# Mutating a minibinder against the transcription elongation factor GreAB

The target was transcription elongation factor GreAB from an unclassified Flavobacterium, possibly a single domain of it.

Target sequence: MKPIVKQTDYSIITNIIQSLPYYKKTKEVELMLEELKKAYIIPDDDIKADIIQMYSRFEVEDVDSKKTFTLSITPPEMADFKEKKISIFSPLAVGLFGYGKGMTVEWMLPGGFKKLYIKSVFLQQAVK

Starting binder: PLSEEEVKRLVELFMSEDPEVFKDPEVRELLRRAIREVGDPEFIELFTNKTAYAAIIEVYEEMQ

Computed backbone of the complex, before any changes:
């Protein structure tokens, strides 16, 4: 399965990565680049809101524990755990970006492999 | 309660790859305060890389 990424998000993410000093190009940054290389890059007008994108709010369920979390994905500078905003370069974000409602993604999180079911996705716009 | 500056610092720490950062007593106290505010390591995991999460679990276990 390949992730689906709109042109604008591809440009934003690659521009952020290009501006990072070398010592900030973490494992997650490299994994995000690999995911973007696999992705179907489509026009902004063609992507549906139920695909996880920059600024999406989504509900994800850990299939094993049945716990559900509601989070949004942001650029790294806007990440905030009290606001439930994860960085685009967090392990969770790298695994889910470009996948959509009704899909289950298996991904390595810091605590181990997880089966993550995407229950809902809404697009939110948070700009400067 | 965590201030806005302390939350911002925690977000940076959660993505640090340097395990030496987590030996600092001030950093460890900040992690303890984050755990007290949230209470659920599985929720905190979602915001962290592997290095930071390992430190968070170590601190969480010390608090038990």
């Amino acid at each position: 399965m390949k992730p689906i990424v709109k042109q604008t998000d591809y440009s934003i993410i690659t521009n952020i990565i290009q501006s990072l000093p070398y010592y900030k190009k973490t494992k997650e940054v490299e994994l995000m680049l690999e995911e973007l290389k696999k992705a179907y890059i489509i026009p902004d007008d063609d992507i549906k809101a139920d695909i996880i994108q920059m600024y999406s709010r989504f509900e994800v369920e850990d299939v094993d524990s049945k716990k559900t979390f509601t989070l949004s994905i942001t650029p790294p500078e806007m990440a905030d755990f009290k606001e439930k905003k994860i960085s685009i370069f967090s392990p969770l974000a790298v695994g889910l970006f470009g996948y959509g409602k009704g899909m289950t993604v298996e991904w390595m999180l810091p605590g181990g492999f997880k089966k993550l079911y995407i229950k809902s996705v809404f697009l939110q716009q948070a700009v400067k | 309660p965590l201030s806005e500056e302390e939350v911002k610092r925690l977000v940076e720490l959660f993505m640090s790859e340097d395990p030496e950062v987590f030996k600092d007593p001030e950093v460890r106290e900040l992690l303890r305060r984050a755990i007290r505010e949230v209470g659920d390591p599985e929720f905190i995991e979602l915001f962290t890389n592997k290095t930071a999460y390992a430190a968070i679990i170590e601190v969480y276990e010390e608090m038990q």

Nothing here was measured: every structure and every effect on binding was predicted by computation.

## Mutant 1

For F to Y at position 43 with Y to W at position 53, the takeaway was that predicted binding improved. Both mutations were carried into the current lead. In binder helix 4, F43 had rested on target F69 and K84. Y43 kept F69, traded K84 for F81 and hydrogen-bonded to the F81 backbone, which a phenylalanine side chain cannot do. In helix 5, W53 kept target P110 but lost G111. The new bond plausibly helped, though neither mutation was tested alone.

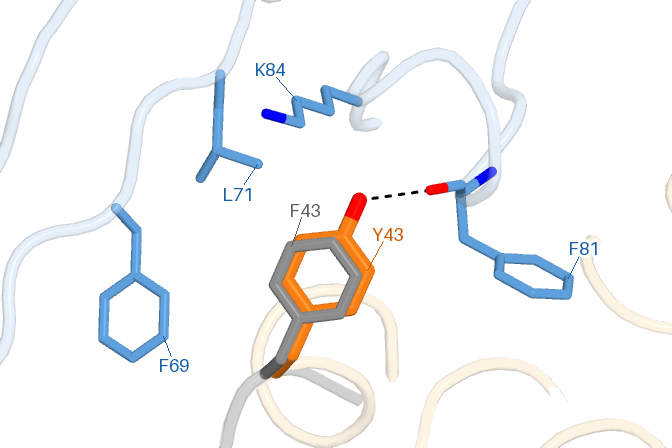
F to Y at position 43 beside target F69, L71, F81 and K84, with the old side chain gray, the new one orange and target residues blue. In every panel, a dashed line is a polar contact in that particular model; the description keeps to bonds found in a majority of the models.

## Mutant 2

After F to V at position 14 and Y to F at position 43, the modelled interface was far less stable than the current lead's. No reliable pose emerged. In helix 1, F14 had lain against target F81, which the shorter valine might not reach. The reversion also removed the hydroxyl that had bonded to the F81 backbone.

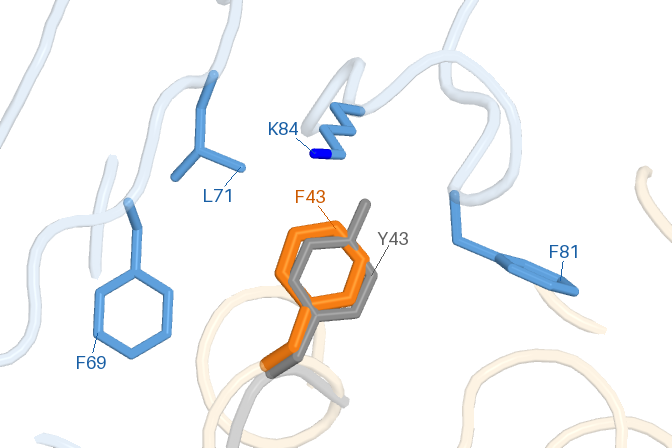
Y to F at position 43, with target F69, L71, F81 and K84.

## Mutant 3

F to I at position 14 with E to P at position 42 gave a far looser predicted binder than the current lead. Binder I14 made no lasting contact with target F81. E42 had packed on target F69 and formed salt bridges with K67 and K114, whereas P42 only grazed K67 and F69. Binder D40 also lost its bridge to K67. Lost charge pairing, proline strain in helix 4 and the missing aromatic ring could all have contributed.

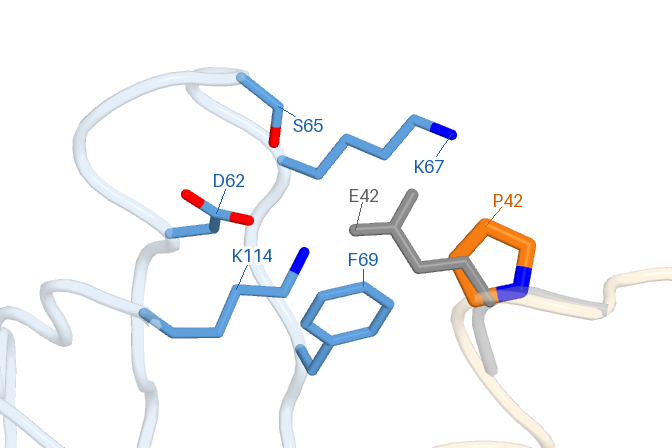
E to P at position 42, with target D62, S65, K67, F69 and K114.

## Mutant 4

With A to M at position 34 and W to I at position 53 in place, the binder was predicted to underperform the current lead badly. It had no dependable pose. In helix 3, A34 had just brushed target F81, so methionine may have crowded that spot. Isoleucine lacked the flat ring that W53 had laid on target P110.

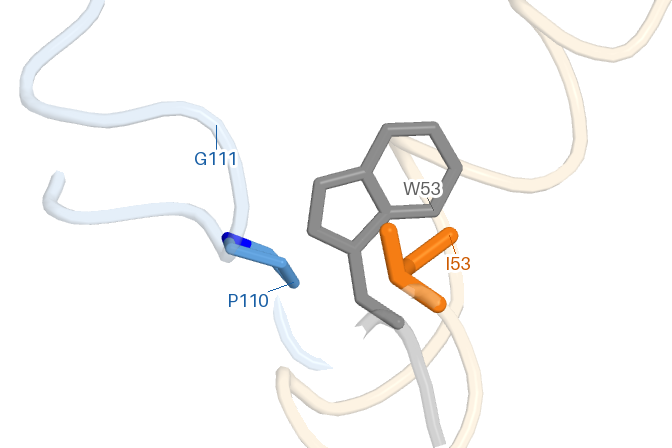
W to I at position 53, with target P110 and G111.

## Mutant 5

The binder bearing E to D at position 17 and K to M at position 50 was predicted to stick worse than the current lead. In its loop, D17 behaved like E17, touching target T26, bonding to the K27 backbone and sitting near the like charge of E28. In helix 5, M50 packed on target L109 and P110, where K50 had only skimmed P110. Binder M15 gained target F89, while binder L2 lost F81. These mixed changes did not clearly explain the decline.

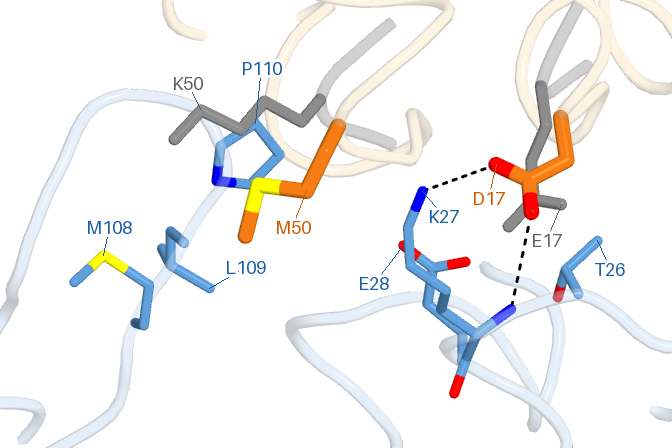
E to D at position 17 and K to M at position 50, with target T26, K27, E28, M108, L109 and P110.

## Mutant 6

With Y to E at position 43 and E to K at position 45, the binder was expected to bind far less tightly than the current lead. E43 gained a salt bridge to target K84 but gave up the tyrosine's contacts with F69 and F81. Also in helix 4, K45 still touched target P110, but lost the glutamate's bond to the G111 backbone and put positive charge near K114. Binder E42 lost its bridge to target K67. The new ion pair apparently could not offset these costs.

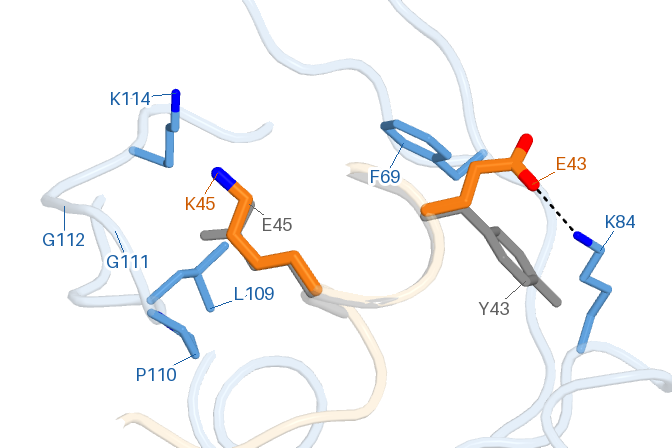
E to K at position 45 and Y to E at position 43, with target F69, K84, L109, P110, G111, G112 and K114.

## Mutant 7

For E to L at position 45, predicted binding deteriorated sharply. Leucine kept neither the packing on target P110 nor the bond to the G111 backbone. Binder Y43 also moved its hydrogen bond from the backbone of target F81 to that of T70. This lone mutation suggested that the target loop needed a hydrogen-bond acceptor here, which neither leucine nor the earlier lysine supplied.

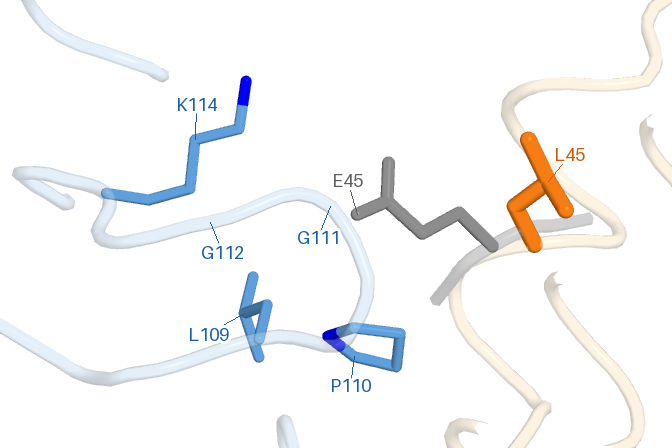
E to L at position 45, with target L109, P110, G111, G112 and K114.

## Mutant 8

After L to Q at position 2, the modelled interface was less stable than the current lead's. Near the binder's N terminus, L2 had covered target F81, but Q2 merely grazed K82. Binder V7 and L10 also lost F81, and binder E37 lost its salt bridge to K82. Despite new contacts from helix 4, the polar residue seemed to loosen the hydrophobic cluster around F81.

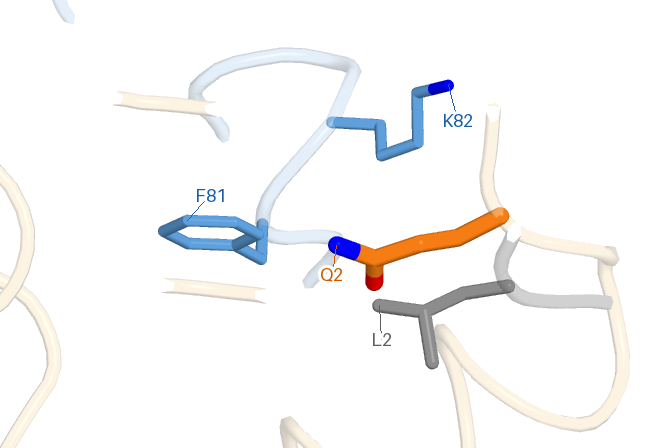
L to Q at position 2, with target F81 and K82.

## Mutant 9

V to I at position 7 with L to E at position 46 made a much looser predicted binder than the current lead. The complex could not be placed with confidence. In helix 1, V7 had touched target F81 and K82, and in helix 4, L46 had sat against target F69 and L92. Burying a charge on that greasy patch was the likelier problem, although the bulkier I7 could not be ruled out.

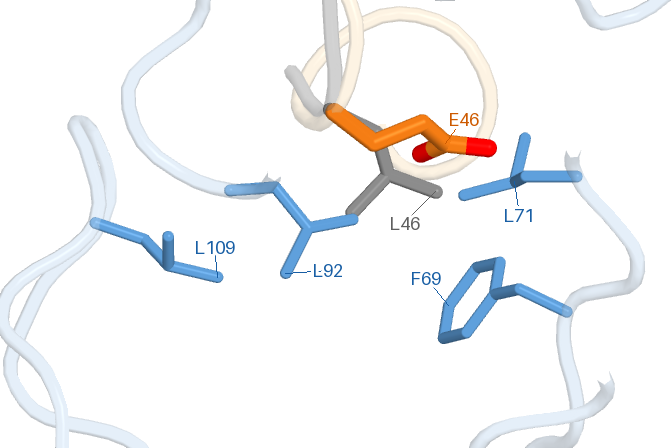
L to E at position 46, with target F69, L71, L92 and L109.

## Mutant 10

With V to Q at position 11 in place, the binder was predicted to outbind the current lead, and so replaced it. In helix 1, V11 had touched only target A79. Q11 kept that contact, reached D80 and hydrogen-bonded to the F81 backbone. Its longer, amide-tipped side chain probably suited the exposed backbone of this target loop.

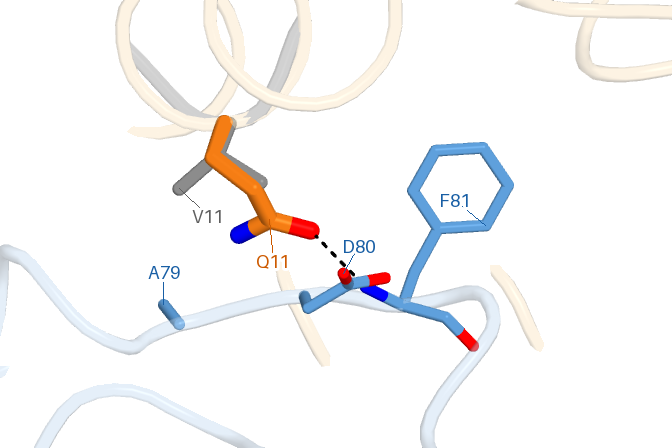
V to Q at position 11, with target A79, D80 and F81.

## Mutant 11

The binder bearing E to K at position 4 and I to L at position 44 was predicted to stick better than the current lead. Both mutations were kept. Position 4 had no persistent target contact either way. In helix 4, L44 packed on target F81, which I44 had not steadily reached. Binder L46 gained target L71, while binder Y43 lost F69. Leucine's shape offered the more direct explanation, but a charge effect from K4 remained possible.

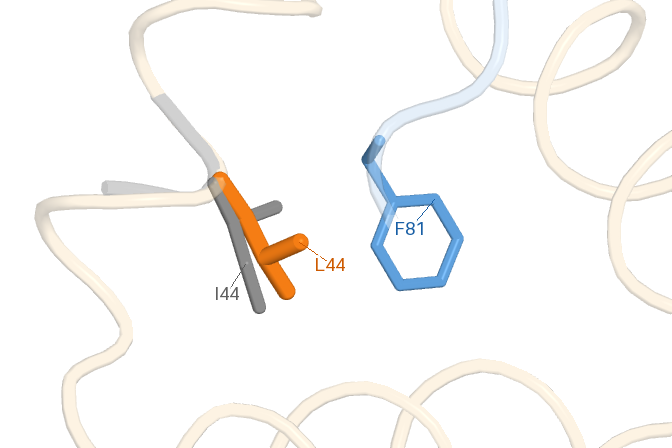
I to L at position 44, with target F81.

## Mutant 12

With E to K at position 45 and L to Y at position 46, the binder was expected to bind less tightly than the current lead. K45 lost the bond to the target G111 backbone and turned a salt bridge with K114 into a like-charge encounter. Y46 kept target F69 and L92 but exchanged L71 for L109. Binder D40 lost its bridge to target K67, and binder Y43 its bond to F81. The charge reversal was a plausible cause, leaving tyrosine's own effect uncertain.

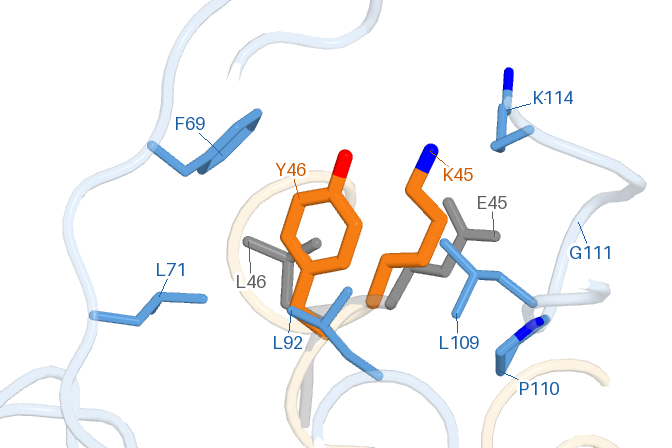
L to Y at position 46 and E to K at position 45, with target F69, L71, L92, L109, P110, G111 and K114.

## Mutant 13

For L to I at position 46 with F to M at position 47, predicted binding held about steady, and the current lead stayed. I46 kept target F69, L71 and L92, adding a backbone-to-backbone bond with L92. At the end of helix 4, M47 kept target F81 and I86 but lost L71, K84 and K85. Binder A34 and E37 gained packing on target F81, while binder Y43 lost its bond there. Gains and losses seemed to balance with both positions still hydrophobic.

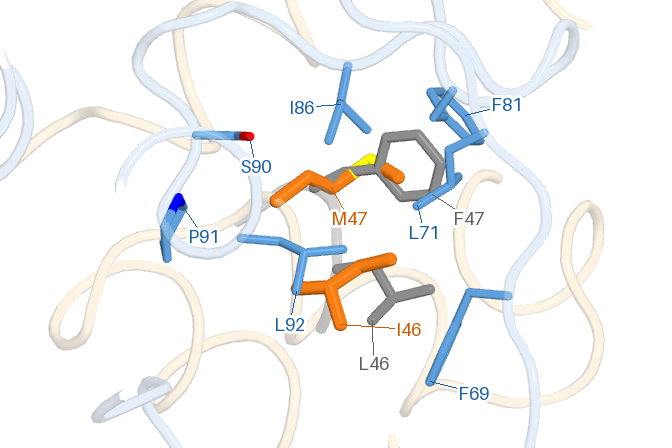
L to I at position 46 and F to M at position 47, with target F69, L71, F81, I86, S90, P91 and L92.

## Mutant 14

After L to S at position 44, the modelled interface was far less stable than the current lead's. Serine lost the leucine's packing on target F81. Since the earlier I44 had also lacked a steady contact, that loss was probably only part of the cause. A large hydrophobic side chain here may also have supported the binder's own fold.

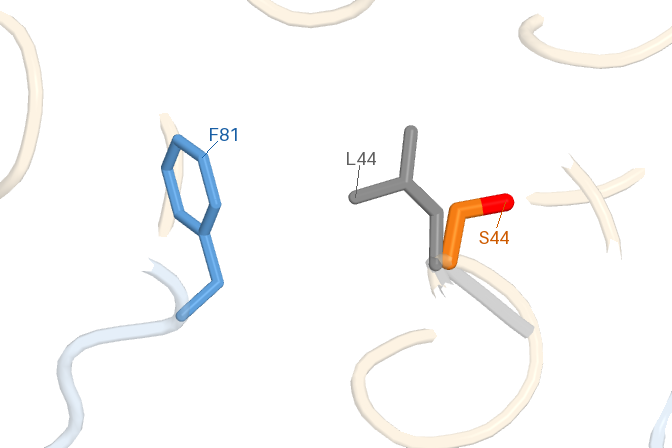
L to S at position 44, with target F81.

## Mutant 15

T to V at position 48 gave about as tight a predicted binder as the current lead, and was not kept. In the loop after helix 4, both residues only skimmed target P91 and P110, so the hydroxyl seemed dispensable. Binder D40 lost its bridge to target K67 without evident cost.

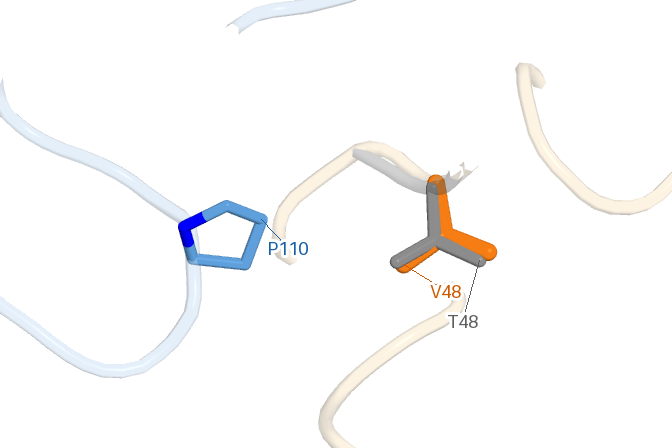
T to V at position 48, with target P110.

## Mutant 16

With L to G at position 44 and L to N at position 46 in place, the binder was predicted to fall far short of the current lead. No trustworthy pose was found. The leucines had covered target F81 and the patch of F69, L71 and L92, respectively. Glycine offered no side chain and tends to weaken helices, while asparagine was probably too polar for that patch.

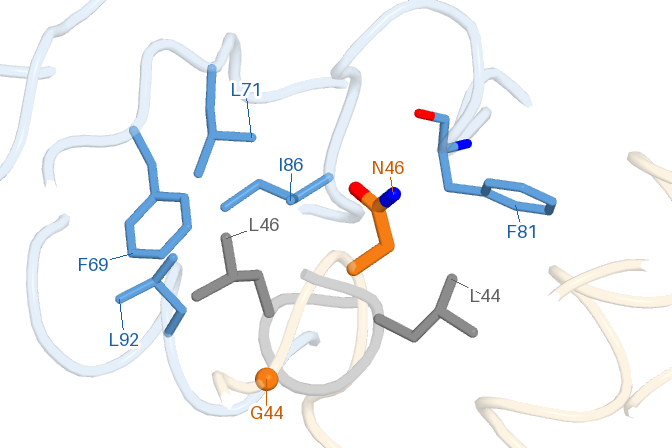
L to N at position 46 and L to G at position 44, laid onto the earlier design's pose, with target F69, L71, F81, I86 and L92.

## The resulting design

Mutant 11 was the best overall, with a confidently modelled interface and far better predicted binding than the start. It carried E to K at position 4, V to Q at 11, F to Y at 43, I to L at 44 and Y to W at 53.

Final binder: PLSKEEVKRLQELFMSEDPEVFKDPEVRELLRRAIREVGDPEYLELFTNKTAWAAIIEVYEEMQ

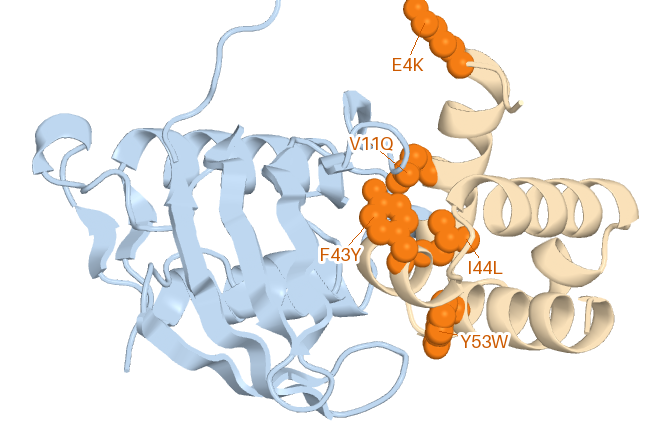
The whole final complex, with the target pale blue, the binder pale orange and side chains that differ from the start as orange spheres.

## What the predictions favored

Target F81 was the center of the interface. The predictions favored surrounding its ring with hydrophobic binder residues (L2, V7, L10, F14, V38, L44 and F47) and bonding to its backbone through Q11 and Y43. The target patch of F69, L71 and L92 suited leucine at binder position 46, and isoleucine with M47 did about as well.

At the edges, the favored designs placed acidic D40 and E42 near target K67 and an aromatic residue at position 53 on target P110. Binder E45 served both the target's G111 backbone and its K114.

The clearest things to avoid, each tested alone, were glutamine at binder position 2, serine at 44 and leucine at 45. Paired mutations also argued, less conclusively, against smaller aliphatic residues at 14, proline at 42, glutamate at 43, lysine at 45, and glutamate or asparagine at 46.